The target was molybdenum cofactor biosynthesis protein B from bacteria.

Target sequence: MIKVGIVTISDSCSKKTHEDESGPMIKKMVEAKGLKVERHEIVPDEREAIKSAVINMVDVMKLDMVLTTGGTGIGPRDVTPEAVKPLLDKELPGVSEQIRRIGAQNSPRAILSRGLAGVRRQSLIVNLPGSPRGVEESLNAILDVLIHSVDMIHGKGH

Starting minibinder sequence: REARDSPEDARVLGRYISREQLRELKRTLEEESGGDGERLMRIFLRSFIRQHLGRDPSEASYRAVDAL

Here is the predicted structure of the unmutated complex.
């Protein structure tokens, strides 16, 4: 059973001034595919907080897949790619390209996303858009491939 | 609220992360940061307690993770 971690990256959700709708959308969609969400953390848009949450999920909890939502745009507080990039052993640019391509079909602004995807140790890390709609569109397009890639990361699909 | 509220912080944290896992996290953060693990551990604790309790950790809780 593939174990999933979710990191919602949002100043307002971290301060409890806004309800997180994107994390629950991720949970709903991955659990519909038979995956298990082991942890959902909400962190502010700060590099160190994002890095620490991801490291805990990958290195300590050893989750198979970490899905982040938020902080991928071009605003002054958008730092998710900068927090995640140093953690990756291998980057998977095709995953991020597909997320942008699918998102752009419905919103031209999707091309401004700086989200990354890659592998750290035995775990897949994917930055998803911040909105619930963007999460849904992205996962509809890529989730089956991500599930298959976990076997490849573990050396089962050579 | 107050620096003396560490029993609630420890109880909530313990539901999700063992003491041994916290030591492992601190060690890994130290390695990834080139020596800044104590600061990163405090940042992790702050985000965690804010999420689950809606307030900052107590000073006693910060000192507890420093001491790991």

All structures were computed rather than measured, so every effect on binding should be read as a prediction.

The F44A/R50Y mutant was predicted to bind much more weakly than the starting design, which remained the baseline. Binder F44, in helix 3, had rested against S52 and N56 on a target helix, whereas binder R50 only grazed the target. The mutant could not be placed reliably. Removing the phenyl ring may have left a gap, although R50Y could also have contributed.

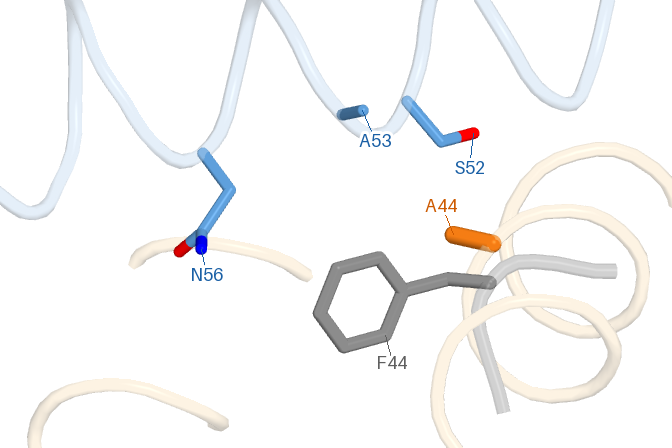
F44A near target S52, A53 and N56, overlaid on the earlier pose, with the old side chain gray, the new one orange and target residues blue. Dashes in these pictures mark polar contacts in a single prediction; the description keeps to bonds found in a majority of the models.

Combining E24F, L25Y, T28W and Q51F greatly decreased predicted affinity, and the mutant was discarded. In the baseline, the three helix 2 residues together covered target I55, N56, D59 and V60, and binder Q51 hydrogen-bonded to the strand backbone at target H40 and I42. No dependable pose emerged. The aromatic rings may have crowded the interface, and phenylalanine could not reproduce the glutamine's side-chain hydrogen bonds.

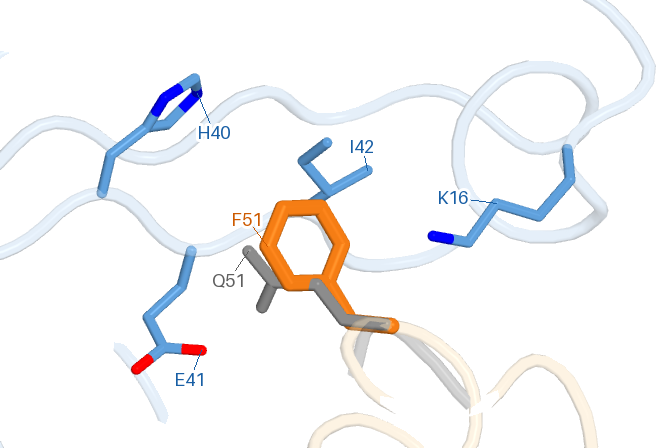
Q51F overlaid on the earlier pose, with target K16, H40, E41 and I42.

The mutant carrying L25T, E32Q, R39K and Q51D ranked far lower and was not kept. Its placement was uncertain. Binder L25 had lain against target N56 and V60, binder E32 had paired with target R120, and binder R39 with target E48. Neutralizing E32 and bringing an aspartate near target E41 were plausible liabilities, but their effects could not be separated from the others.

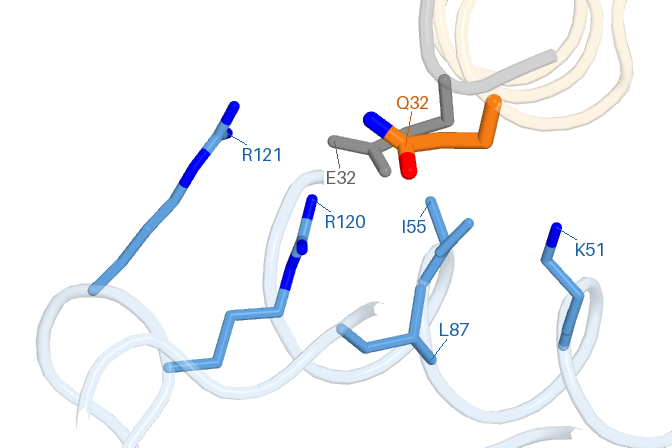
E32Q with target K51, I55, L87, R120 and R121.

E32K with R46L was predicted to destabilize the complex severely, leaving the baseline unchanged. Both original residues had formed salt bridges, binder E32 with target R120 and binder R46 with target E46. A lysine facing R120 would turn attraction into repulsion, but without a reliable pose this remained an inference.

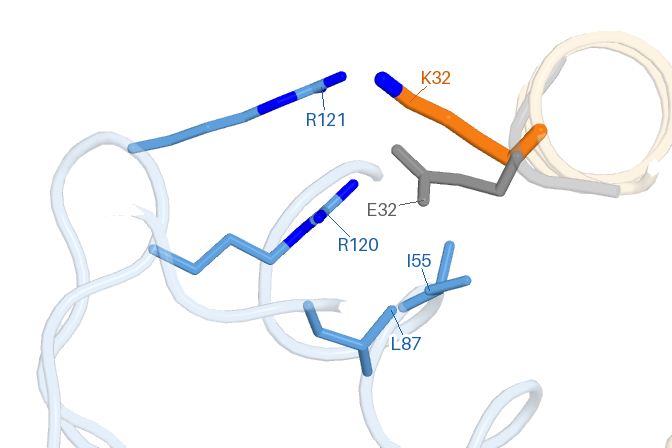
E32K overlaid on the earlier pose, with target I55, L87, R120 and R121.

Together, I17Y, E24R, T28S and E30R were predicted to be beneficial, and this mutant became the baseline. In a binder loop, I17 had hardly reached the target, whereas Y17 hydrogen-bonded to target R39 and N56. Binder S28 gave up the threonine's contact with target I55 but hydrogen-bonded to D59. Binder R24 still leaned on target V60, without the former salt bridge to K62, and position 30 made no lasting contact. Binder E32 also gained packing against target L87 and R120. The new hydrogen bonds probably helped, although no single change could be credited.

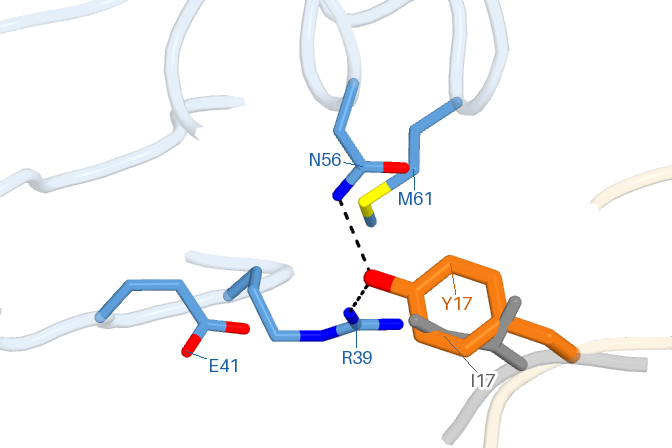
I17Y with target R39, E41, N56 and M61.

Predicted affinity increased with V12L and S47T, and both were carried forward. In helix 3, binder S47 had only skimmed target V43, P44 and A49, while T47 settled against V43. Threonine's extra methyl group may have suited this nonpolar patch. Position 12, in helix 1, had no sustained target contact with either side chain, so any contribution from it was not explained by the interface.

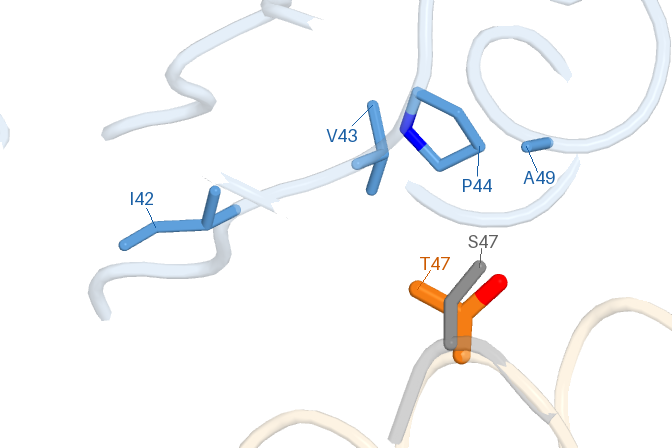
S47T with target I42, V43, P44 and A49.

The L25F mutant was predicted to bind more weakly and was set aside. Binder L25 had contacted target N56 and V60, and the phenylalanine reached S52 and I55 as well. However, binder R24 lost its contact with target V60 and binder F44 its contact with target N56. The larger ring apparently gained surface at the expense of its neighbors, suggesting that leucine better fitted the available space.

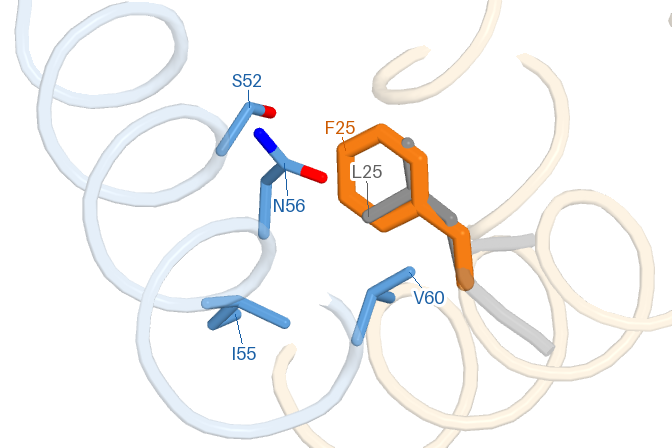
L25F with target S52, I55, N56 and V60.

H52R was predicted to stabilize the complex and was incorporated into the baseline. The histidine in binder helix 3 had made no persistent contact, but the longer, positively charged arginine formed a salt bridge with E41 on a target strand. Binder Y17 also gained contact with target V60. These additions seemingly outweighed the new arginine's proximity to the like charge of target R39.

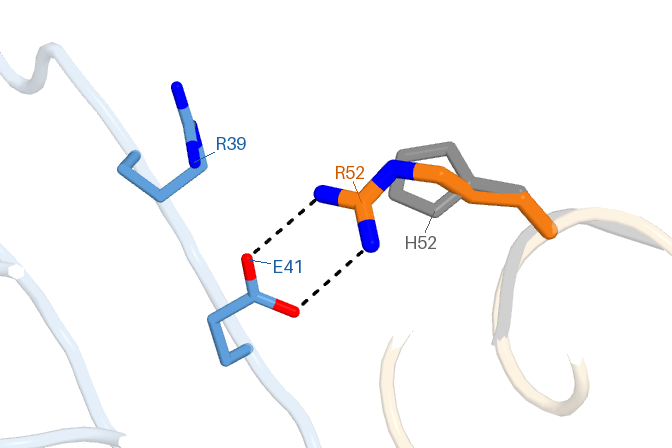
H52R with target R39 and E41.

The E32R/L40K pair ranked much lower and was rejected. Binder R32 still lay against target I55 and L87 and hydrogen-bonded to the backbone of P86, but it now faced R120 with a like charge. Binder K40 formed a salt bridge with target E48, which the leucine had simply rested on, while binder R39 lost its own bridge to E48. The lysine thus appeared to displace an existing ion pair, and the charge reversal probably added repulsion.

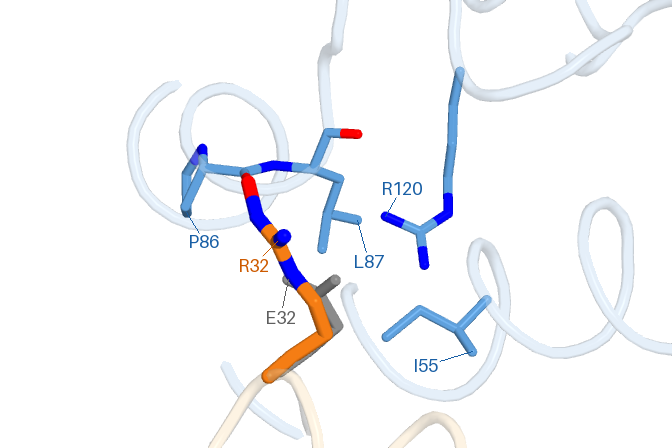
E32R with target I55, P86, L87 and R120.

L40Q and F44E together were predicted to be strongly deleterious, and neither was retained. Binder Q40 stayed against target E48 and hydrogen-bonded to S52, but binder E44 kept only the S52 contact of the phenylalanine, losing N56. Replacing two hydrophobic helix 3 residues with polar ones likely raised the cost of excluding water and may have loosened the binder's own core.

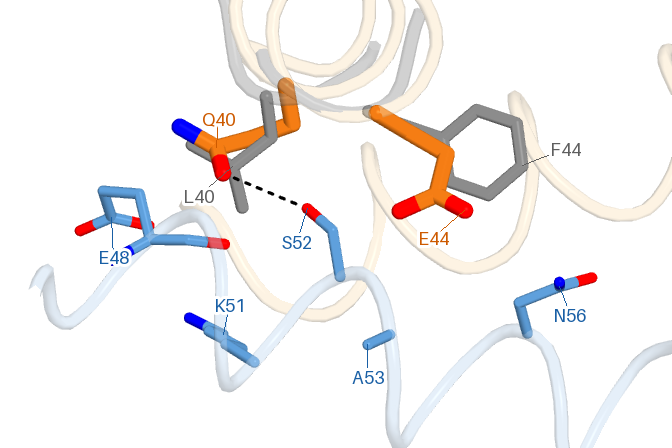
L40Q and F44E with target E48, K51, S52, A53 and N56.

Predicted affinity fell sharply with L29Q, E31Y, R39I and F44Y, so the baseline stood. Binder Q29 and Y44 remained near their former partners and added hydrogen bonds to target S52 and N56, respectively. Binder Y31 and I39, however, no longer engaged the target, removing salt bridges to target R121 and E48. The new hydrogen bonds may have been poor compensation for the lost ion pairs and reduced hydrophobicity.

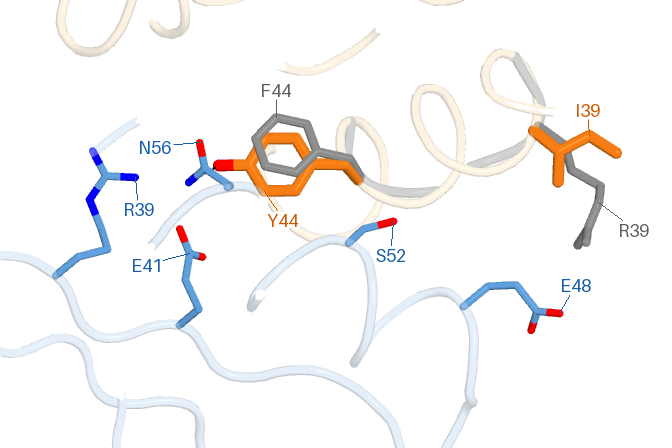
F44Y and R39I with target R39, E41, E48, S52 and N56.

The Q51L/R52K mutant was predicted to bind more weakly and was not adopted. Binder L51 still touched target I42 and made a backbone hydrogen bond to K16, but lacked the glutamine's bonds to the backbone of H40 and I42. Binder K52 kept the positive charge without keeping the salt bridge to target E41. Either loss along this strand could have accounted for the decrease.

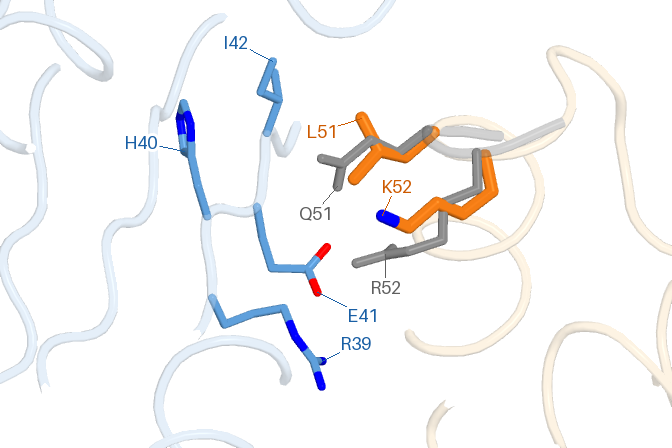
Q51L and R52K with target R39, H40, E41 and I42.

R46K was predicted to be essentially neutral, and the baseline kept its arginine. Binder R46 had formed a salt bridge with E46 in a target loop, whereas the lysine made no stable contact. This pairing therefore seemed to contribute little, as is common for ion pairs exposed to water.

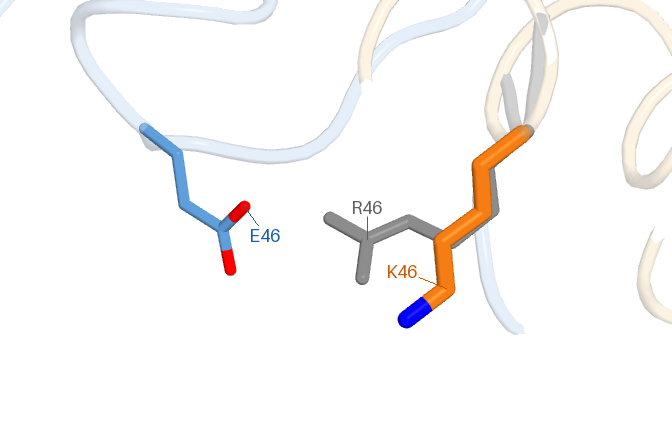
R46K with target E46.

With L25F and L29K, the mutant ranked far below the baseline and was dropped. Binder F25 contacted target I55, N56 and V60, as the leucine did in this baseline, and binder K29 added a hydrogen bond to target S52 while staying against S52 and I55. Nearby, binder R24 lost its contact with target V60, and binder E31 its bridge to target R121. Because L25F alone had cost less in an earlier baseline, placing a charge against target I55 probably added to the penalty.

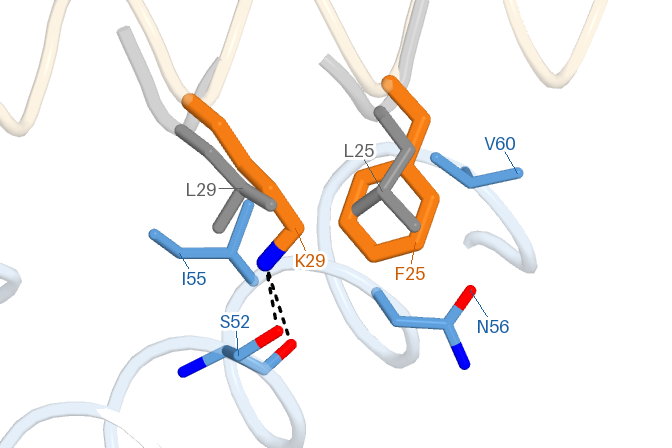
L25F and L29K with target S52, I55, N56 and V60.

The combination of G14A, R24A, T47S and A67R left predicted affinity about the same and was not carried forward. Binder positions 14 and 67 made no lasting target contact before or after. Binder A24 and S47 only brushed target V60 and V43, respectively, where the larger residues had packed. Unless the changes offset one another, neither contact was essential, which cast doubt on how much S47T had contributed earlier.

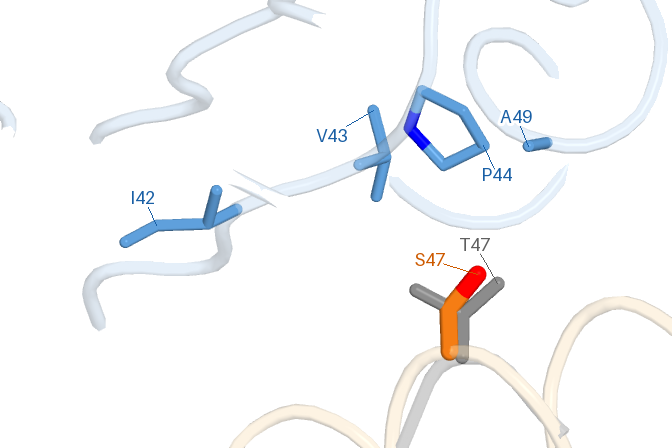
T47S with target I42, V43, P44 and A49.

Y17Q ranked about level with the baseline, which retained tyrosine. Binder Q17 preserved the hydrogen bonds to target R39 and N56 but not the ring's packing against N56 and V60. This suggested that a polar group able to reach both partners mattered more than aromatic bulk.

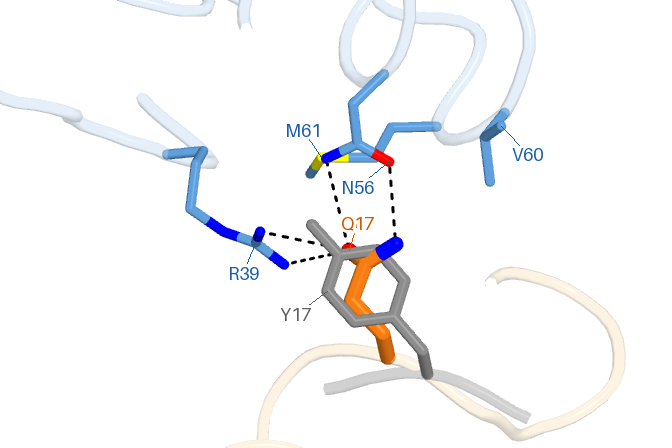
Y17Q with target R39, N56, V60 and M61.

Introducing Y17R, E32N, Q51S and R52K was predicted to destabilize the complex greatly, and the baseline was kept. Binder R17 still hydrogen-bonded to target N56 but brought a like charge close to target R39. Binder N32 reduced the salt bridge with target R120 to a hydrogen bond and lost contact with L87. Binder S51 no longer bonded to the backbone of target H40 and I42, and binder K52 scarcely reached target E41. The decrease may have reflected several of these losses at once.

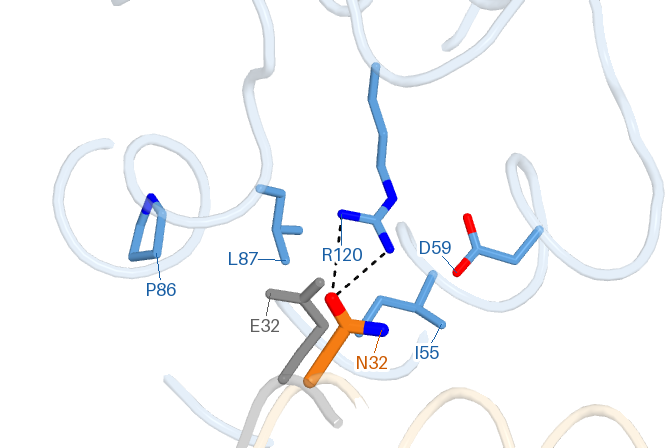
E32N with target I55, D59, P86, L87 and R120.

The best design carried V12L, I17Y, E24R, T28S, E30R, S47T and H52R. It ranked far higher than the starting design, and its interface was modeled with confidence.

Final minibinder sequence: REARDSPEDARLLGRYYSREQLRRLKRSLREESGGDGERLMRIFLRTFIRQRLGRDPSEASYRAVDAL

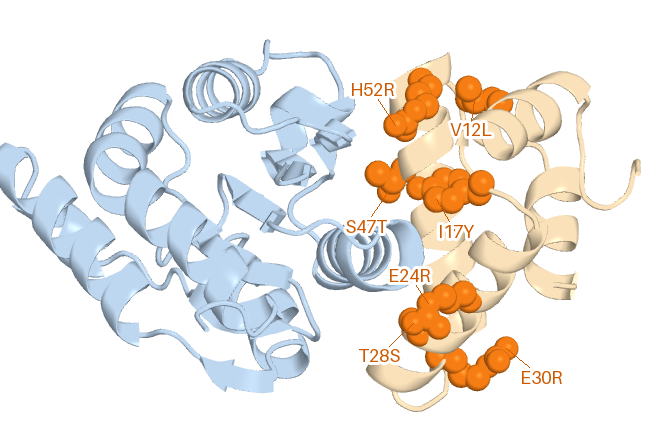
The final complex, with the target pale blue, the binder pale orange and side chains that differ from the start as orange spheres.

Overall, the predictions favored a hydrophobic binder surface laid along the target helix spanning E48 to V60, formed by binder L25, L29, L40, I43 and F44. Around it, they favored tyrosine or glutamine at binder position 17 to bond with target R39 and N56, serine at 28 facing target D59, and glutamine at 51 against the backbone of target H40 and I42. The preferred charges were glutamates at binder positions 31 and 32, opposite target R121 and R120, and arginines at 39 and 52, opposite target E48 and E41. Binder positions 24, 46 and 47 appeared more tolerant.

The predictions disfavored an aromatic ring at binder position 25, polar or charged replacements at 29, 40 and 44, a positive charge at 32, and lysine in place of arginine at 52. Only L25F, H52R, R46K and Y17Q were examined alone, so the other preferences were inferred from combined changes and modeled contacts.